# Designing a minibinder for a pyridoxamine 5'-phosphate oxidase family protein

Our target is a pyridoxamine 5'-phosphate oxidase family protein from Bacillota.

Target sequence: MSVLKEAEAYIAETKRVILATVTPEGGPALRTLGGFASDGLTVYLSTSKISGKVEQLEHNPQATLLFQHEGQELPRFRNVTLTGTVSKVCSKCGAEYEKAVALLSAKSPRFKERAEKGELEGNVILKLEPRKVKLLDLSKGLTGEEVVLRPAETFK

Starting binder sequence: MVRELLRQVLLDNGYENSKVGQDLIQEAVDYVDAKGANSDEAKLDALMDFFYEEAKRIENSGSDDDKKKRKIIRILMDEVEDVIDQFFP

Predicted structure:
């Protein structure tokens, strides 16, 4: 199985993710999120429109997601890191928004109930598209495998 | 649970002596109590609803108090949402 397919499967089984963002002051900010769902390596997140994390991402859309399962034994420990750019999923575009709602609803009974009751007005759906994927799998060695999906933007 | 959570967030962020922050916490507690929420999840949901509506009400205000209130609301919503996501995903 390729690194990317392994990462996709790992992400799909992850319950909580750590989202790293950049503050307006240029410092790091972290939090744990359960309100996400994946389609391949694309990750959809649901959060309040006016939360601090949304403000940070509007200022700087670069982000990292860390996926790490609970209770792993050391010889078979794995995690996945996705680094890329976050954008808002347009609620008036139809198809992608509906897909994201369906994916989030399938994973979260809480989200499903709120969606069915029409209670999503205060939320935004975000999309992370990765430029870089790192899979650490200690059963395969002590260092992770890293795949760059798009060229780095260091030449701007 | 609600009051103590919000008070701790203010303390951790240096707003423990802010009248704007203290009044906001009392308003939030009153709102949650008025909703009659019976579970921790329902109380946290009510908090998120209150903070969203309050931020929306003041979103275009230029007053110094409302500018501070918006900043505090963003901090409180982040922390409340983090609790929800950890315990009620």
């Amino acid at each position: 199985m390729s690194v990317l397919k392994e990462a996709e499967a790992y992400i799909a089984e992850t319950k909580r993710v750590i989202l790293a963002t950049v503050t307006p002051e240029g410092g790091p900010a972290l939090r744990t999120l359960g309100g996400f769902a994946s389609d391949g390596l694309t990750v959809y997140l649901s959060t309040s429109k006016i939360s601090g994390k949304v403000e940070q991402l509007e200022h700087n859309p670069q982000a990292t997601l860390l996926f790490q399962h609970e209770g792993q034994e050391l010889p078979r420990f794995r995690n996945v890191t996705l680094t890329g750019t976050v954008s808002k999923v347009c609620s008036k575009c139809g198809a992608e928004y509906e897909k994201a709602v369906a994916l989030l609803s399938a994973k979260s009974p809480r989200f499903k109930e709120r969606a069915e009751k029409g209670e999503l007005e205060g939320n935004v759906i975000l999309k992370l598209e990765p430029r870089k994927v790192k899979l650490l799998d200690l059963s395969k060695g002590l260092t992770g495998e890293e795949v760059v999906l798009r060229p780095a933007e260091t030449f701007k | 649970m609600v009051r103590e959570l919000l008070r701790q967030v203010l303390l951790d962020n240096g707003y423990e002596n802010s009248k704007v922050g203290q009044d906001l916490i009392q308003e939030a507690v009153d709102y949650v109590d008025a909703k009659g929420a019976n579970s921790d999840e329902a109380k946290l949901d009510a908090l998120m609803d209150f903070f969203y509506e309050e931020a929306k009400r003041i979103e275009n205000s230029g007053s110094d108090d409302d500018k501070k209130k918006r900043k505090i609301i963003r901090i409180l919503m982040d922390e409340v949402e983090d609790v929800i996501d950890q315990f009620f995903p």

Every structure and binding outcome we discuss is computed, not measured.

## Helix 4 and the target's strands and loops

We begin with p.Asp78Arg. In the binder's helix 4, Asp78 rests against target Ser51 and Gly52 and holds Lys53 through a salt bridge and a backbone hydrogen bond. If this mutation is made, binding is predicted to be poorer. The arginine keeps Gly52 but pairs with target Glu55, and the binder shifts, pulling its Tyr52 off target Ile50 and Gly122. Putting a positive charge beside Lys53 probably upsets the fit.

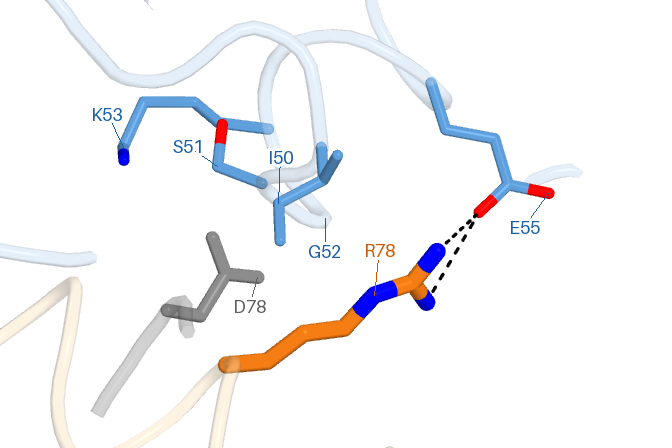
The mutation p.Asp78Arg near target Gly52, Lys53 and Glu55, with the old side chain gray, the new one orange and target residues blue. Dashes in these pictures mark polar contacts in a single prediction; the text follows the consensus of the predictions, so the two can differ.

Further along that helix, p.Asp85Arg replaces an aspartate lying against target Leu33 and Gly34. This mutation is expected to weaken the complex. The arginine does form hydrogen bonds to the backbone of target Gly34, Gly35 and Ser46, so the contacts alone don't explain the loss. Its added bulk or positive charge may be unwelcome.

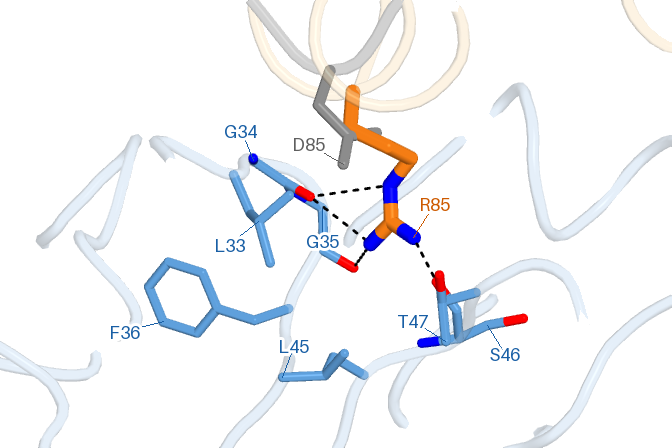
The mutation p.Asp85Arg beside target Leu33, Gly34, Gly35 and Ser46.

## Around target Ile50

In helix 3, p.Tyr52Ile removes a ring that sits against target Ile50 and Gly122, along with a hydrogen bond to Glu121. With this mutation, the design ranks below the parent sequence, our best so far, in predicted binding. The isoleucine makes no lasting contact with the target. Being hydrophobic is apparently not enough without tyrosine's reach.

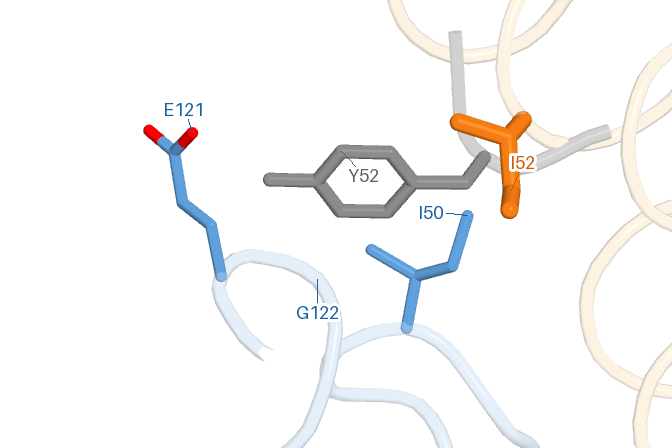
The mutation p.Tyr52Ile with target Ile50, Glu121 and Gly122.

Back on helix 4, p.Arg74His changes a residue that only grazes target Ile50, Gly52 and Glu55. In the model, this mutation seems inconsequential for binding. Histidine hydrogen-bonds to Glu55, and its backbone bonds to that of Gly52, but these contacts appear to bring no net benefit. We keep the parent sequence.

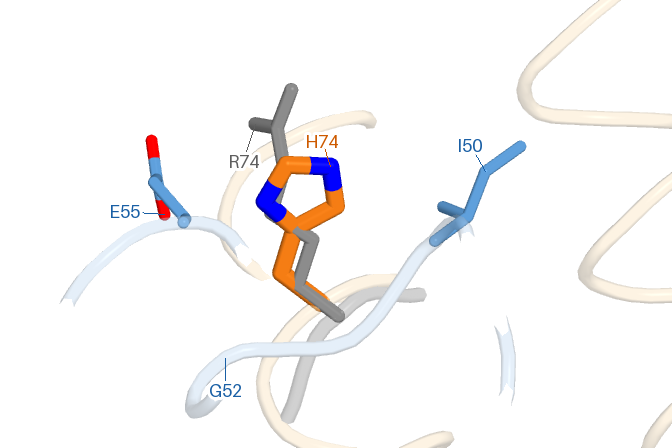
The mutation p.Arg74His with target Ile50, Gly52 and Glu55.

## Target Arg110 and Lys53

Now consider p.Glu41Asp, which shortens a helix 3 side chain that forms a salt bridge with target Arg110. When it is applied, predicted binding stays about the same. The aspartate no longer holds the target, which suggests that this bridge is dispensable, perhaps because the binder's Asp45 also pairs with Arg110. Glu41 stays.

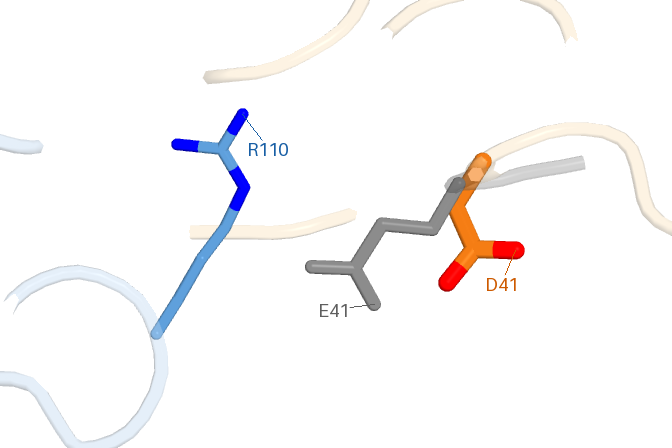
The mutation p.Glu41Asp with target Arg110.

With p.Asp78Ile, we return to the aspartate that meets target Ser51, Gly52 and Lys53. The prediction for this variant is a loss in affinity. No reliable bound arrangement emerges, so we cannot describe new contacts. A plausible reason is that isoleucine can supply neither the charge pairing nor the side-chain hydrogen bonding of aspartate.

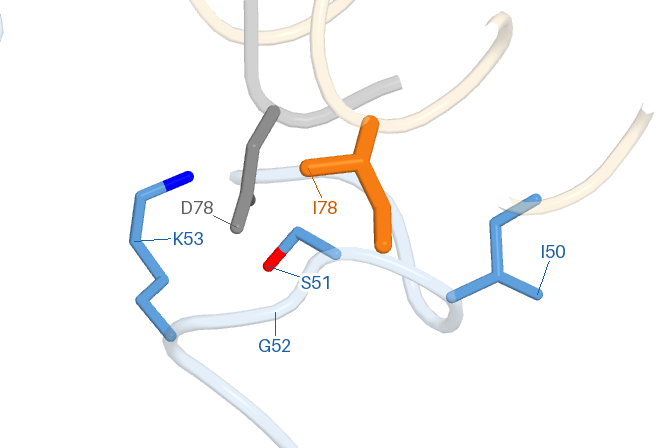
The mutation p.Asp78Ile with target Ser51, Gly52 and Lys53.

The next design carries p.Met48Glu, at a helix 3 methionine that just brushes target Ser48. If we make this mutation, binding is predicted to be better. The glutamate forms a salt bridge with target Arg110. Elsewhere, binder Met77 settles against target Ser48 and Ser51, and binder Asp78 pairs with target Arg31. An underused position now seems to complement the target's positive charge, and this design becomes the parent sequence.

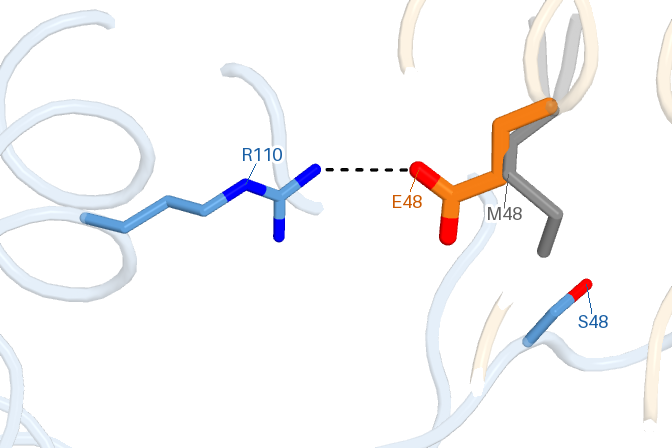
The mutation p.Met48Glu with target Ser48 and Arg110.

## The binder's C-terminus

At the end of the binder chain, p.Pro89Asn replaces a proline with only glancing contact to target Ser108, Pro109 and Arg110. The mutation is expected to strengthen the complex. Asparagine lies against target Gly34 and Arg110 and hydrogen-bonds to Ser108, while its backbone bonds to Arg16. Its polar amide and freer backbone probably let the terminus settle in. We carry Asn89 forward alongside Glu48.

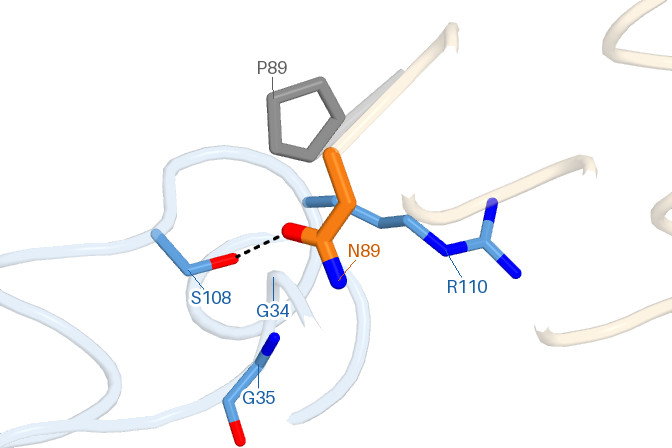
The mutation p.Pro89Asn with target Gly34, Ser108 and Arg110.

At the same position, p.Asn89Phe puts an aromatic ring in place of the amide bonded to target Ser108. With phenylalanine, the design is predicted to bind less well than the parent sequence. The ring covers target Gly34, Gly35 and Arg110, and the backbone bonds to Lys15 and Arg16, but the Ser108 bond is gone. Extra packing apparently cannot replace that polar contact.

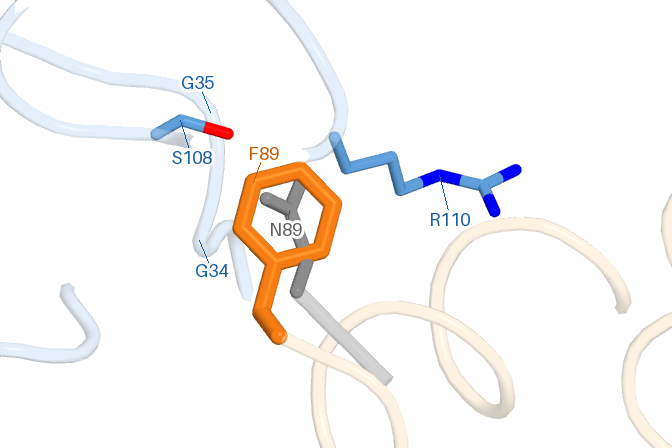
The mutation p.Asn89Phe with target Gly34, Gly35, Ser108 and Arg110.

## Helix 4 at the loop around target Gly52

Our next mutation is p.Asp78Ser. In the current parent sequence, Asp78 forms salt bridges with target Arg31 and Lys53 and hydrogen-bonds to the backbone of Gly52 and Lys53. Serine here seems strongly unfavorable to predicted binding. Only the Gly52 bond survives, and binder Tyr52, Arg74 and Met77 lose contacts too. Taken with arginine and isoleucine, this suggests that the negative charge anchors the whole neighborhood.

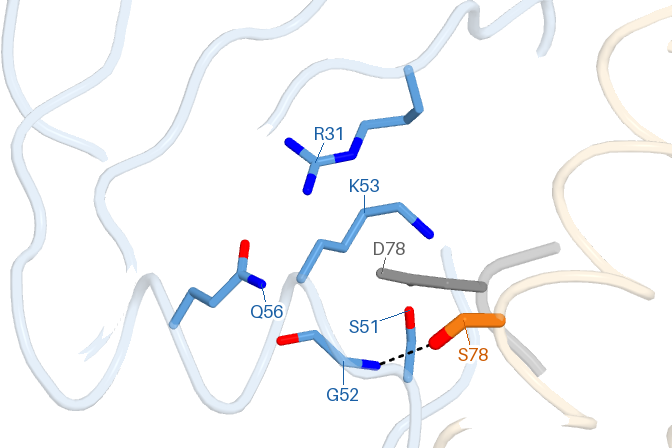
The mutation p.Asp78Ser with target Arg31, Gly52 and Lys53.

One helical turn away, p.Arg74Ala trims an arginine that by now touches target Ser51, pairs with Glu55 and makes a backbone bond to Gly52. When this mutation is applied, modelled binding strengthens. Alanine keeps the backbone bond, while binder Arg70 takes over Glu55 and both rests on Ile50 and bonds to its backbone. The small side chain may open room for Arg70 that neither arginine nor histidine leaves. Ala74 joins the parent sequence.

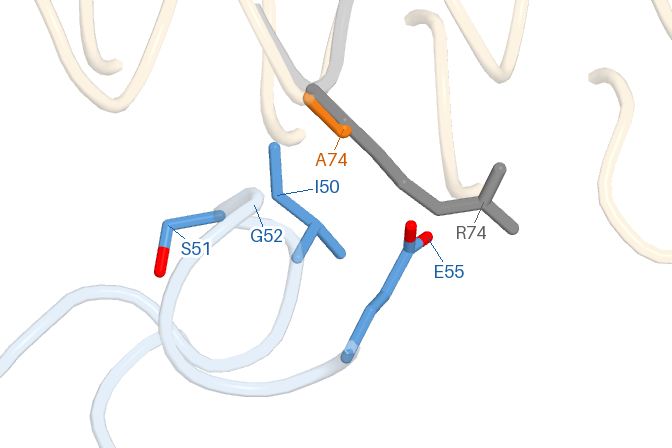
The mutation p.Arg74Ala with target Ile50, Ser51, Gly52 and Glu55.

## Along helices 3 and 4

Near the end of helix 4, p.Gln86Asn shortens a residue that leans on target Thr32 and bonds through its backbone to Arg16. This variant shows a computed loss in affinity. Asparagine still meets Thr32, but both it and binder Asp85 lose their backbone bonds to Arg16. The salt bridges from binder Glu41 to target Arg110 and binder Asp78 to target Arg31 also go. Glutamine's length may help seat the helix.

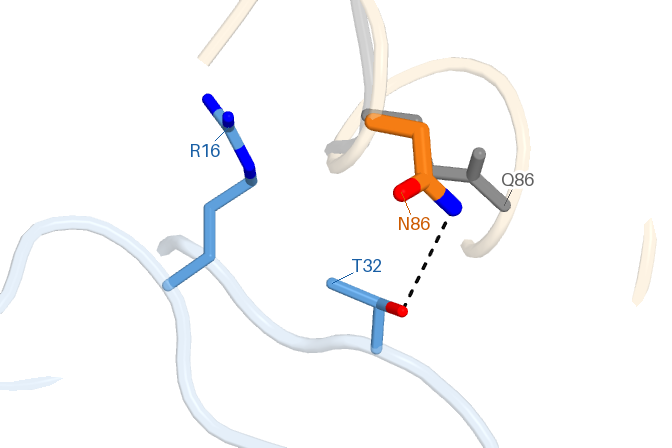
The mutation p.Gln86Asn with target Arg16 and Thr32.

In helix 3, p.Glu53Ile changes a binder residue with no persistent target contact. If this mutation is made, binding is predicted to be comparable. Isoleucine also stays clear of the target, which presumably explains why trading charge for hydrophobicity matters so little. The parent sequence stands.

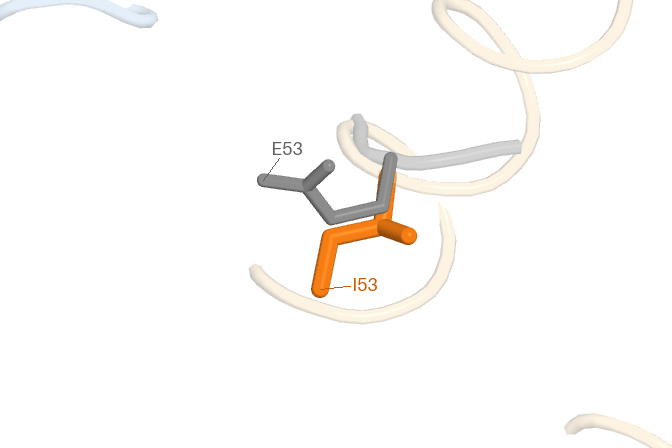
The mutation p.Glu53Ile, with no target residue close enough to draw.

Then comes p.Met77Ile, at a helix 4 methionine that spans target Ser48, Ile50 and Ser51. We expect this mutation to weaken the complex. Isoleucine keeps Ile50 and Ser51 but misses Ser48, and binder Glu48 loses a salt bridge it has been making with target Arg114. A long, flexible side chain probably follows this surface better than a shorter, branched one.

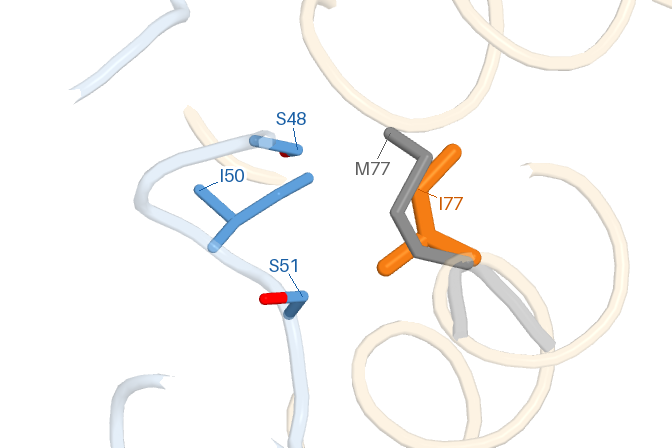
The mutation p.Met77Ile with target Ser48, Ile50 and Ser51.

## The binder's loops

With p.Asn89Pro, we restore the original terminal residue, replacing the asparagine that contacts target Gly34, Ser108 and Arg110. This design is expected to rank below the parent sequence as a binder. Proline only skims target Arg16, Ser108 and Arg110. Like phenylalanine, it has no side-chain hydrogen bond to offer Ser108, which supports our reading of asparagine's role.

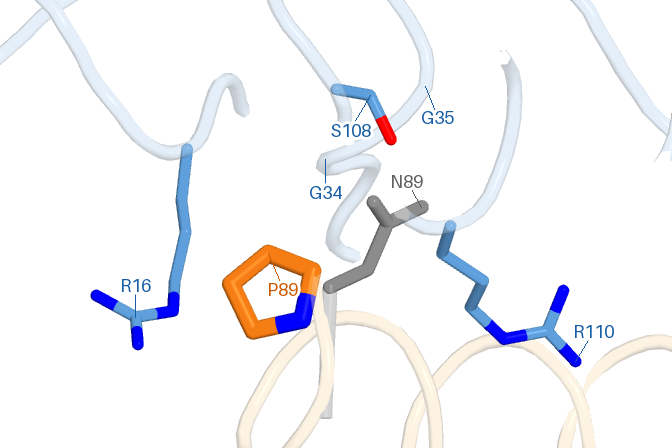
The mutation p.Asn89Pro with target Arg16, Gly34, Ser108 and Arg110.

In the loop between helices 3 and 4, p.Ser63Thr adds a methyl group to a serine that doesn't engage the target. The mutation seems to make little difference to modelled binding. Threonine doesn't engage it either, so the interface probably never feels the change, and we keep serine.

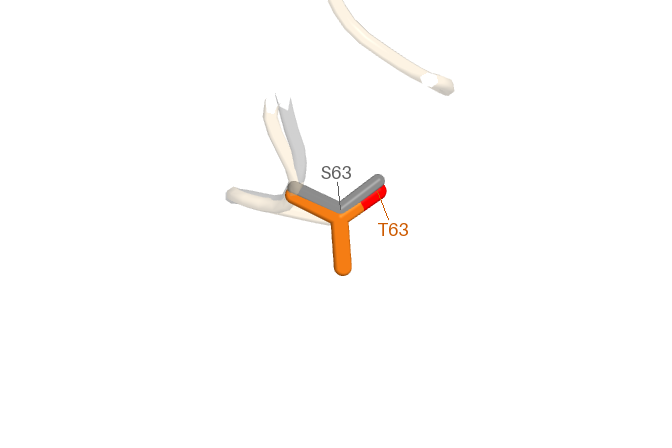
The mutation p.Ser63Thr, with no target residue near enough to show.

## What this target asks of a binder

The best design combines p.Met48Glu, p.Arg74Ala and p.Pro89Asn. It is predicted to bind far better than the starting sequence, with a confidently modelled interface.

Final binder sequence: MVRELLRQVLLDNGYENSKVGQDLIQEAVDYVDAKGANSDEAKLDALEDFFYEEAKRIENSGSDDDKKKRKIIAILMDEVEDVIDQFFN

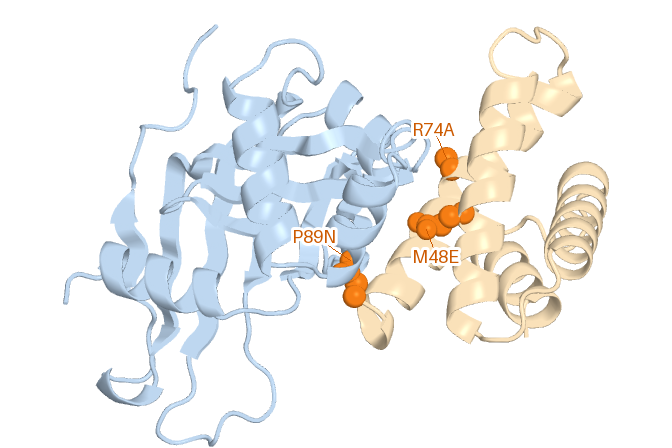
The whole final complex, with the target pale blue, the binder pale orange and the side chains that differ from the start as orange spheres.

The predictions favor acidic side chains facing the target's basic residues. Binder Asp78 appears central, linking target Arg31 and Lys53 to the loop backbone around Gly52. Binder Glu48 pairs with target Arg110 and Arg114, whereas the bridge from binder Glu41 seems expendable. Binder Asp45 and Glu81 pair with target Arg110 and Lys53 respectively, though neither is tested by mutation.

Around target Ile50, the predictions favor side chains with reach, tyrosine at binder position 52 and methionine at 77, together with a small alanine at 74 that seems to make way for Arg70. Toward the binder's C-terminus, they favor polar residues of the right size: Asp85 against target Leu33 and Gly34, Gln86 against Thr32, and Asn89 bonded to Ser108.

They argue against removing the negative charge at binder position 78, placing arginine at 85, shortening the side chains at 52, 77 or 86, and ending the chain with proline or phenylalanine. Away from the interface, the mutations tried at 53 and 63 leave predicted binding about where it is.